# Shaping a minibinder against an SRPBCC family protein

The binder covers a largely hydrophobic surface of an SRPBCC family protein from Actinomycetes, formed by strands rich in aromatic side chains, a neighbouring helix and the loops around them.

Target sequence: MPARVLTNTFHVDAAPEEVFEHLTTPESYIGLSPLVVAVRDVDTSEPGVVRYTSIERFRFLGLKYDNPIAVTLLTEHLAGGLSVRGQVRSPGGVHMGYRFDLSPEAGGTRMDDRLDLSAPWLVVGFAAGQARKVQLARARILAERLSGRSTRGS

Starting binder, 88 residues: NHHLPFTKEELRAARRDFQRIAGINPAAIDAILAQAAAELAADDDGDSERRRRVRRMMRIMRHMMRRYIEAEENGEDFDEVIDEEIRQ

Backbone model:
């Protein structure tokens, strides 16, 4: 299965713990991942693991379709920072893994964003190109949401 | 061929919507087609206009998938392939 890796580094004006709390709260992904309109079935019973169903709403030529997808977030506290990993499996053989590594830096948090995308080779190039656009948009939305949250705490 | 005429406006809108969906979740294309097919297979007399729109949408979405795969196989740019189709 062909794979692509997409990386992005950006700054958020909020403490690493605030960014971590945001990214480990399933409801925070509503509007952050642009098509996510709802989350449900949140399960936090296993330490370090958050499972939930994400509802993505698609519109094509004015017709609306809701697609439920299963999401698993894995959370880690590391000596040098914090990490959130997520895995999304969709019908059609597309698998996407993502990882945010959060490190303190002047004025807030350095975000290291990594996407691992696997798809059939005929479509993987298209999927990666479109996924890059969403990755960058998500970085802008996250940074704006948390703007003004400094290392002083909020 | 000529038995599936799409308007220029439809091609522009379908390309935009197709790229946006595939950029967020490429598997959603197949999921939408599966949901649409299930909707059409149901014995539902509630909205025949919606059924016509769904059938048209499925046709156009499959067209976008086909053109994309052809562009990748030929080493062509999908946007340019659709731009050329619009010019015809």
């Amino acid at each position: 299965m062909p794979a692509r890796v997409l990386t992005n580094t950006f700054h958020v004006d909020a403490a690493p713990e605030e960014v971590f709390e945001h990214l480990t709260t399933p409801e925070s992904y509503i509007g952050l991942s642009p098509l996510v309109v709802a989350v449900r079935d949140v399960d936090t019973s296993e330490p370090g693991v958050v499972r939930y169903t994400s509802i993505e709403r698609f519109r094509f030529l004015g017709l609306k379709y809701d697609n439920p997808i299963a999401v698993t977030l894995l959370t880690e506290h590391l000596a040098g920072g914090l990490s959130v990993r997520g895995q999304v499996r969709s019908p059609g053989g597309v698998h996407m893994g993502y990882r945010f590594d959060l490190s303190p830096e002047a004025g807030g948090t350095r975000m290291d964003d990594r996407l691992d995308l696997s798809a059939p080779w005929l479509v993987v190039g298209f999927a990666a190109g479109q996924a890059r656009k969403v990755q960058l948009a998500r970085a802008r939305i996250l940074a704006e949401r948390l703007s003004g949250r400094s290392t002083r705490g909020s | 061929n000529h038995h599936l005429p799409f308007t220029k406006e439809e091609l522009r809108a379908a390309r935009r919507d197709f790229q946006r969906i595939a950029g967020i979740n490429p598997a959603a294309i197949d999921a939408i087609l599966a949901q649409a097919a299930a909707e059409l297979a149901a014995d539902d007399d509630g909205d025949s206009e919606r059924r016509r729109r769904v059938r048209r949408m499925m046709r156009i979405m499959r067209h976008m998938m086909r053109r994309y795969i052809e562009a990748e196989e030929n080493g062509e740019d999908f946007d340019e392939v659709i731009d050329e189709e619009i010019r015809q």

All structures and binding outcomes here are computed, not measured. Residues belong to the binder unless marked as the target's.

## Across the target's strands and helix

Is the I24N/A28G/D30E mutant predicted to outperform the starting design? Yes, and its changes are kept. N24, ending helix 1, meets target L35 and V134 as isoleucine did. In helix 2, G28 nearly loses target F58, and E30 has no steady partner. These contacts do not explain the gain.

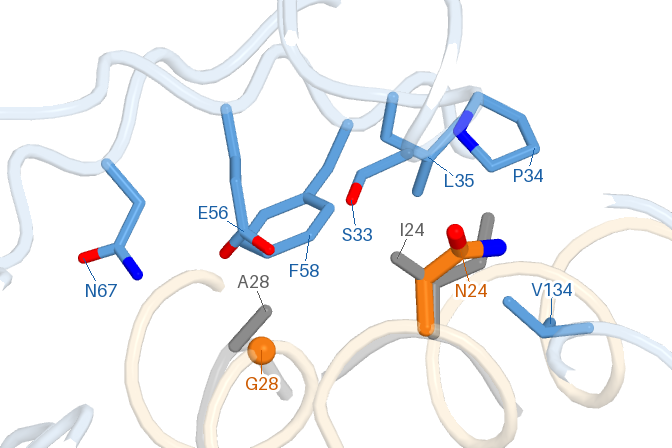
I24N and A28G near target L35, F58 and V134, with old side chains gray, new ones orange and target residues blue. Each close-up shows one of several predicted models, with close polar atoms joined by dashes; a bond that most other predictions lack is treated as absent in the text.

What does D17V/N24A/P26F do to predicted affinity? It reduces it sharply. In helix 1, valine cannot make D17's hydrogen bond to the backbone of target L61, and A24 only grazes target L35. Loop position 26 moves from target L117 to V123, while N25 loses its bond to target E56. The lost hydrogen bonds may contribute.

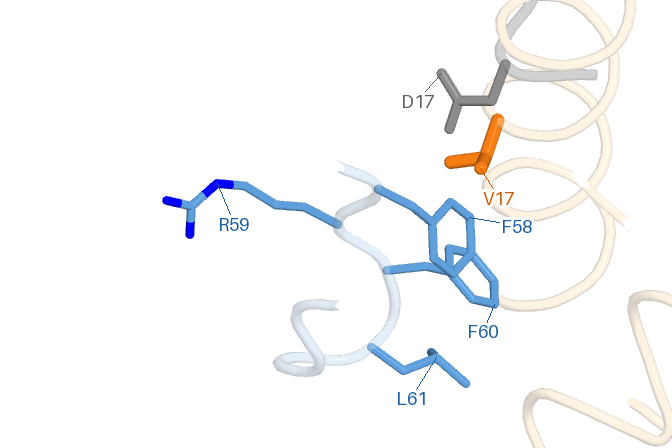
D17V beside target F58, F60 and L61.

Would one expect A27G/M61E to bind less well than the best design so far? Yes, much weaker binding is expected. The pose shifts, and G27 in helix 2 gives up target V94. E61 in helix 3 places a charge against target F60, probably a poor substitute for nonpolar methionine.

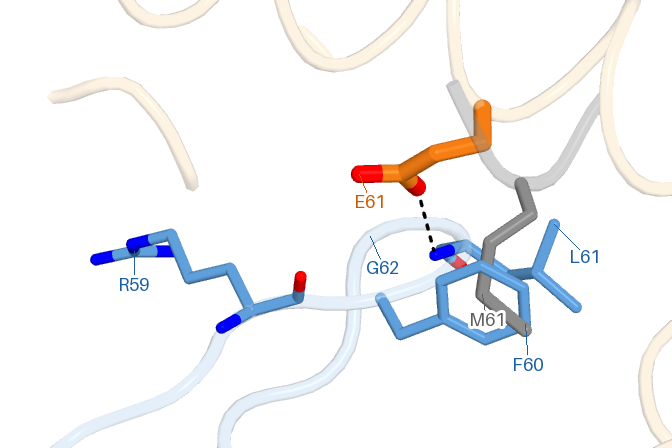
M61E near target F60 and L61, with the old binder laid onto the new pose.

Does Q19T/N25L/I32F/A36Q beat the best design so far? No, it is predicted to bind far worse. L25 cannot hydrogen-bond to target E56, T19 in helix 1 leaves target F126, and F32 in helix 2 keeps target Y65 but loses F58. Q36's new contact with target L63 apparently cannot compensate.

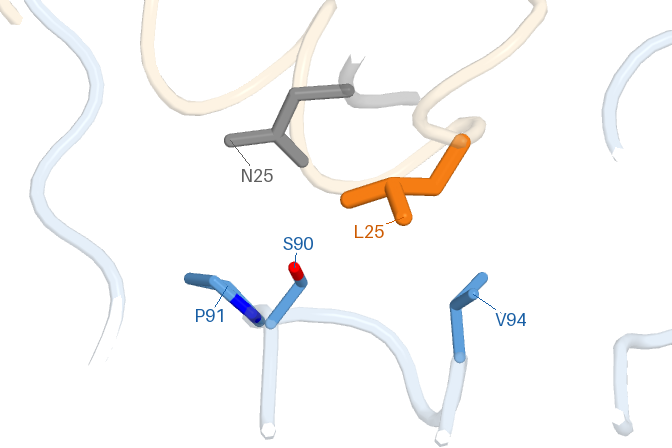
N25L with target S90, P91 and V94, the old binder laid onto the new pose.

How does A14L affect predicted binding? It weakens it greatly. A14 in helix 1 rests against target F60, and with leucine there the binder cannot be placed reliably. The site may have room only for a small side chain.

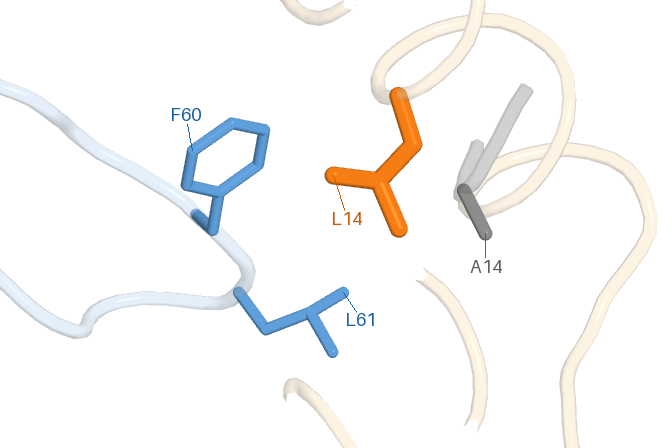
A14L beside target F60 and L61.

Should one anticipate weaker binding from I32F/I69M? No, better binding is anticipated, and both changes carry forward. Isoleucine 32 touches target F58 and Y65, whereas the ring here also reaches F60 and L63, plausibly filling that hydrophobic cluster. M69 gives helix 3 a new contact with target F126. Either could help, though I32F also appears in an earlier, much poorer mutant.

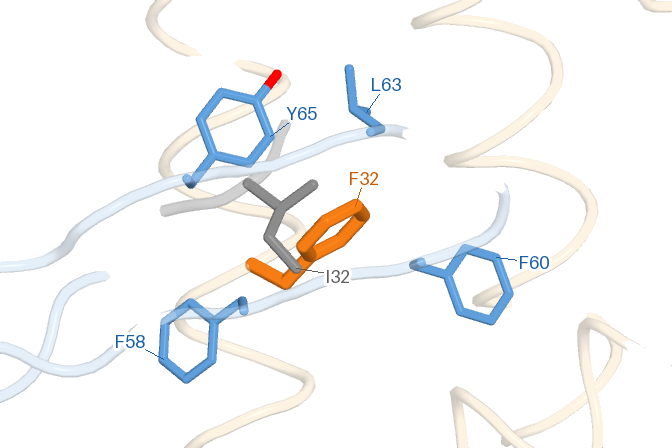
I32F among target F58, F60, L63 and Y65.

Does D17V/N24Y/A36I/M61V outperform the best design so far? No, it falls far behind in the prediction, with no dependable binding arrangement. Beforehand, D17 and N24 hydrogen-bond to target L61 and S33, while A36 and M61 touch target Y65 and F60. Removing the aspartate and enlarging positions 24 and 36 may spoil the fit.

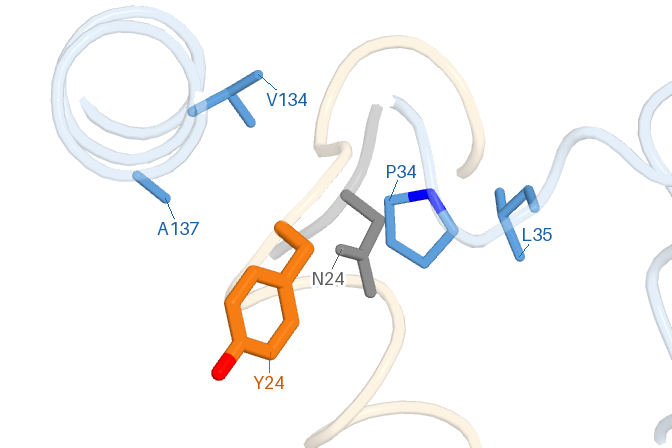
N24Y near target P34, L35 and V134.

What does M65R do to modelled affinity? It raises it greatly, and the change is kept. This helix 3 position lies against target V123 and F126 both before and after, so the contacts leave the gain unexplained. Arginine's long stem may preserve the packing while its charged tip favors water.

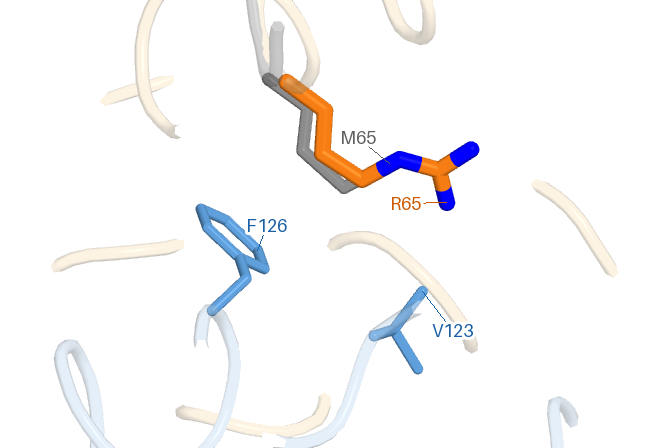
M65R beside target V123 and F126.

## Around the binder's second helix

Would R20W/P26V/Q35I/A36F be expected to bind more weakly than the best design so far? Yes, by a wide margin. W20 settles against target P34, but V26 loses target Q130, and I35 replaces a hydrogen bond to target N67 with packing. F36 stays on target Y65 while F32 loses its packing there and E39 its hydrogen bond, which suggests crowding.

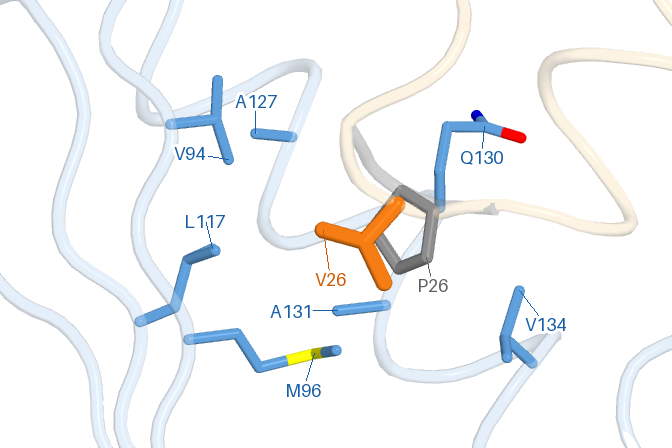
P26V near target M96, Q130, A131 and V134.

Is N24Q/E30D/F32V/V54I predicted to outdo the best design so far? No, it underperforms. Q24 gains hydrogen bonds to target L35 and E56, but the shorter D30 loses the hold E30 now has on target G92, V94 and V123. V32 misses target F60 and L63, and I54 in helix 3 only brushes L63. Lost packing probably outweighs the new bonds.

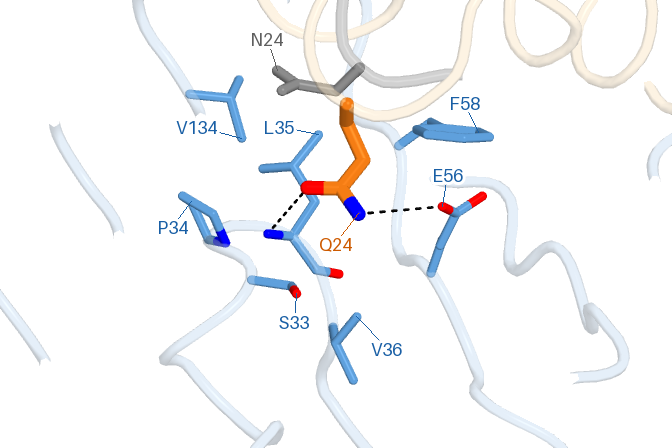
N24Q near target L35, E56 and F58, with the old binder laid onto the new pose.

What happens to predicted affinity with F18M/I29L/E30Y? It drops steeply. M18 in helix 1 and L29 in helix 2 keep target F126, while Y30 trades target G92 for P120. Elsewhere N24 leaves target P34, and P26 leaves target Q130 and V134, so the changes may displace the binder's loop.

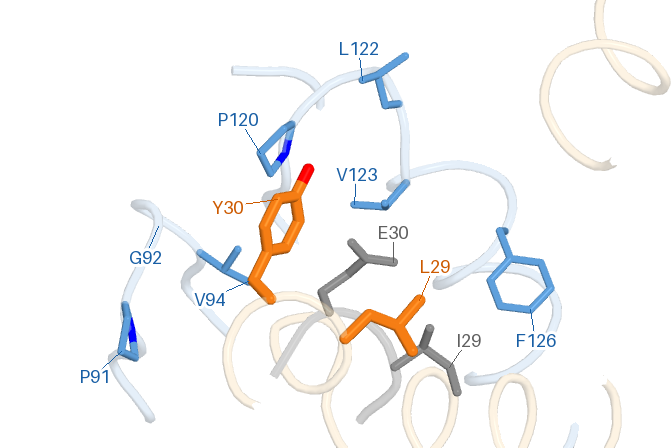
E30Y and I29L near target V94, P120, V123 and F126.

Would one anticipate poorer binding from D17P/F18V/E30K/Q35I? Yes, the prediction is far poorer and yields no trustworthy pose. The mutant removes the side chains that hydrogen-bond to target L61 and N67, shrinks a partner of target F126 and reverses the charge at 30. Proline may also distort helix 1.

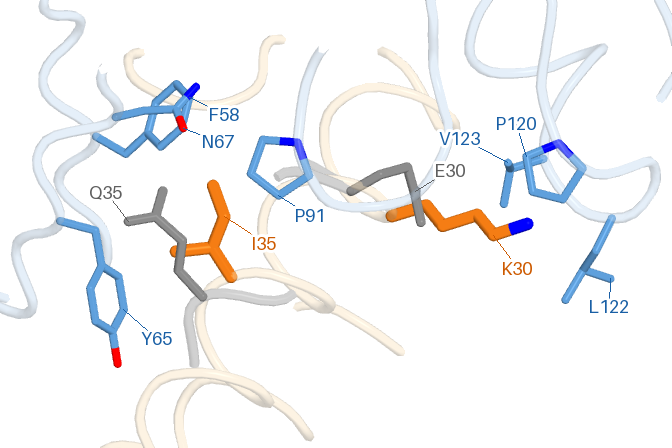
Q35I and E30K near target Y65, N67 and V123, with the mutant laid onto the earlier pose.

Does N24I/I29F/E30F surpass the best design so far? No, its computed binding is much weaker. I24 keeps target P34 and L35, F29 keeps target F126, and F30 loses only target G92. However, P26 slips from target M96 and V134, again suggesting that bulk early in helix 2 disturbs the loop.

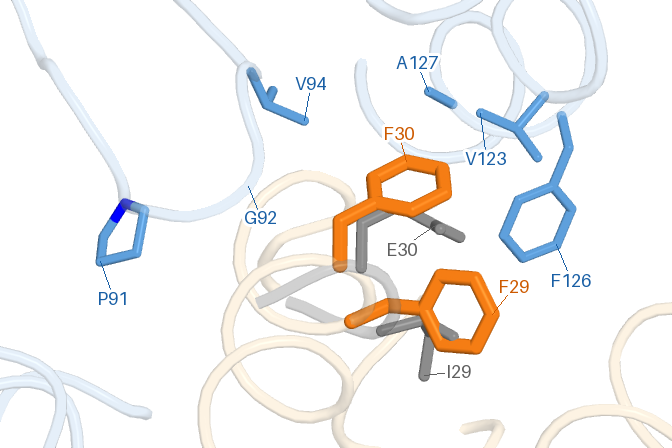
E30F and I29F beside target V94, V123 and F126.

What does A34T/Q35W do to predicted affinity? It leaves it about the same, and the changes are not kept. T34 touches target P91 as alanine did. W35 stays on target Y65 but loses glutamine's bond to target N67, so the extra bulk brings no evident benefit.

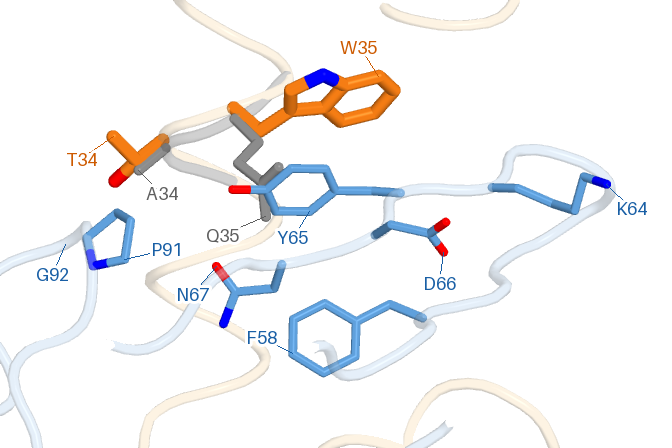
Q35W and A34T near target Y65, N67 and P91.

Is A34G/A36G/I60P expected to bind less well than the best design so far? Yes, far less well, and no reliable complex emerges. The original residues touch target P91, Y65, F60 and L61. Glycines in helix 2 and a proline in helix 3 probably destabilize the helices that present those contacts.

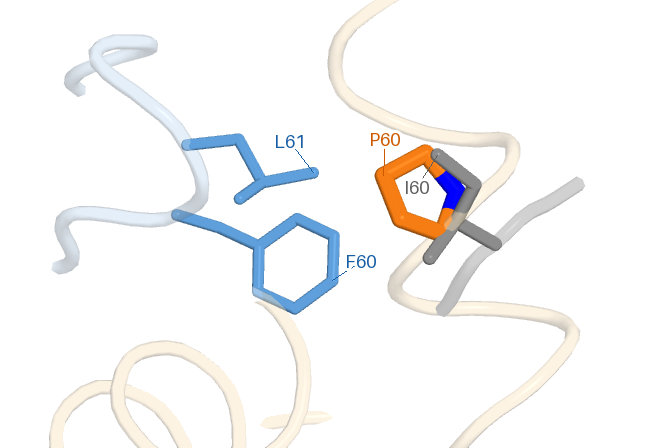
I60P beside target F60 and L61, with the mutant laid onto the earlier pose.

## The turn between the binder's first two helices

Does F6P/G23D/N25D/I29V outperform the best design so far? Yes, it is predicted to bind better, and all four changes are kept. Where glycine hardly reached the target, D23 hydrogen-bonds to target Q130 and forms a salt bridge with K133, a plausible but unisolated source of the gain. D25 exchanges a hydrogen bond to target E56 for a close approach of like charges. V29 keeps target F126, and loop position 6 still has no steady contact.

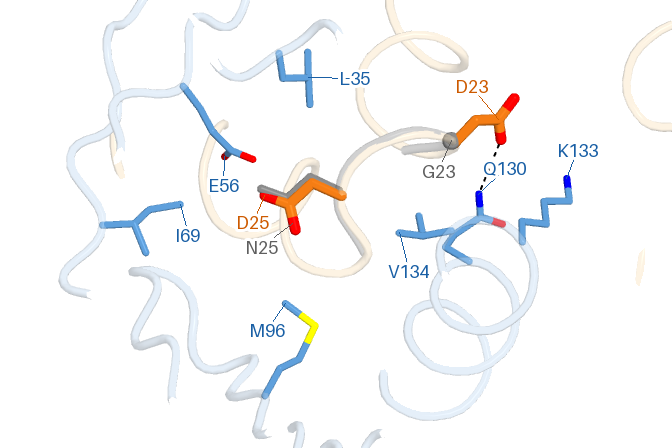
N25D and G23D near target E56, Q130 and K133.

How does D25L alter predicted affinity? It reduces it, despite removing the like charge beside target E56. Leucine only skims the target, and A22 and D23 lose their hydrogen bonds to target Q130. A small polar residue may hold this turn in a shape that suits its neighbours.

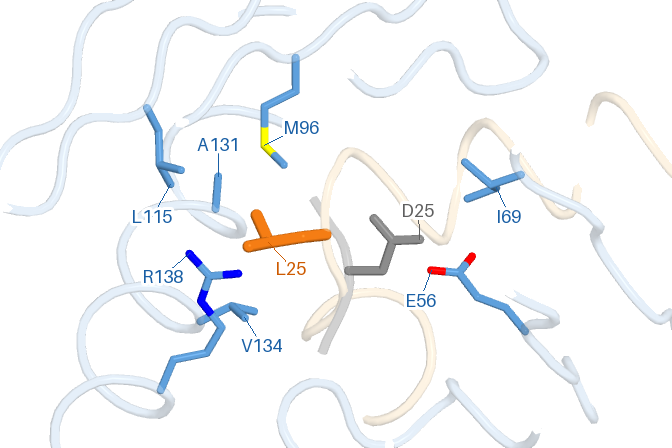
D25L near target E56 and V134.

Would one expect D25Y/F32I to bind less well than the best design so far? Yes, weaker binding is expected. Y25 reaches target F58, I69 and M96 and hydrogen-bonds to S90. Yet I32 loses target F60 and L63, and the bonds from A22 and D23 to target Q130 vanish again. Either change could be responsible.

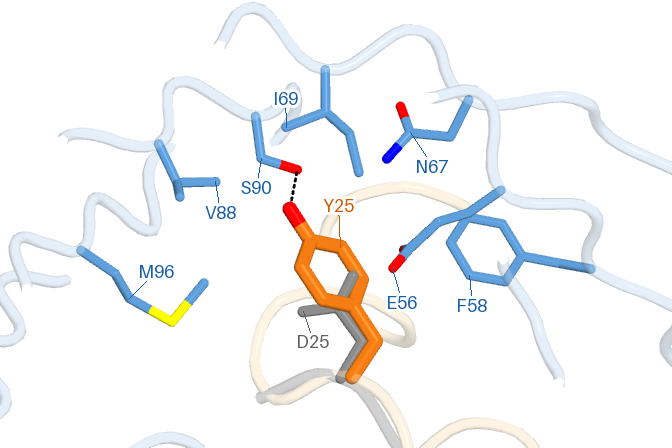
D25Y among target E56, F58, I69, S90 and M96.

## The whole interface

The best design overall carries F6P/G23D/I24N/N25D/A28G/I29V/D30E/I32F/M65R/I69M and is predicted to bind far better than the start.

Final sequence: NHHLPPTKEELRAARRDFQRIADNDPAGVEAFLAQAAAELAADDDGDSERRRRVRRMMRIMRHMRRRYMEAEENGEDFDEVIDEEIRQ

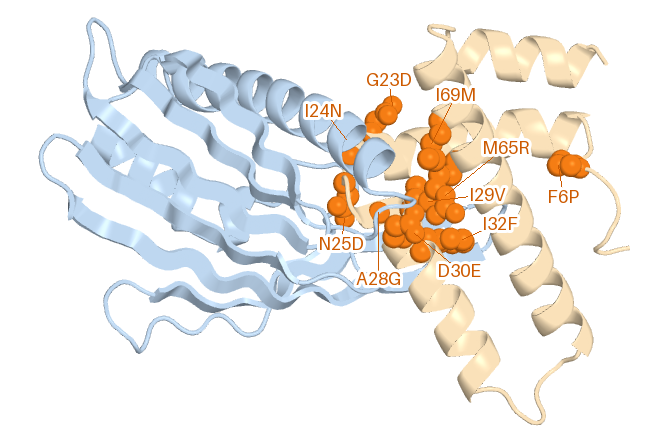
The final complex, with the target pale blue, the binder pale orange and side chains that differ from the start as orange spheres.

What does this target want from a binder? The predictions favor nonpolar cover for target F58, F60, L61, L63 and Y65, supplied by a small A14, an aromatic F32, and I21, M57, I60 and M61. Target F126 is surrounded by F18, V29, Y68, M69 and R65, the last being the only improvement traced to a single change.

Around these patches, the predictions favor polar partners: D17 for the backbone of target L61, D23 for target Q130 and K133, and E39 for target Y65. They also favor small polar residues at 24 and 25, proline at 26 and glutamate at 30, though most of this evidence comes from combined changes.

They disfavor leucine at 14 or 25 and, less certainly, aromatic rings at 30, a negative charge at 61 and prolines within the contacting helices.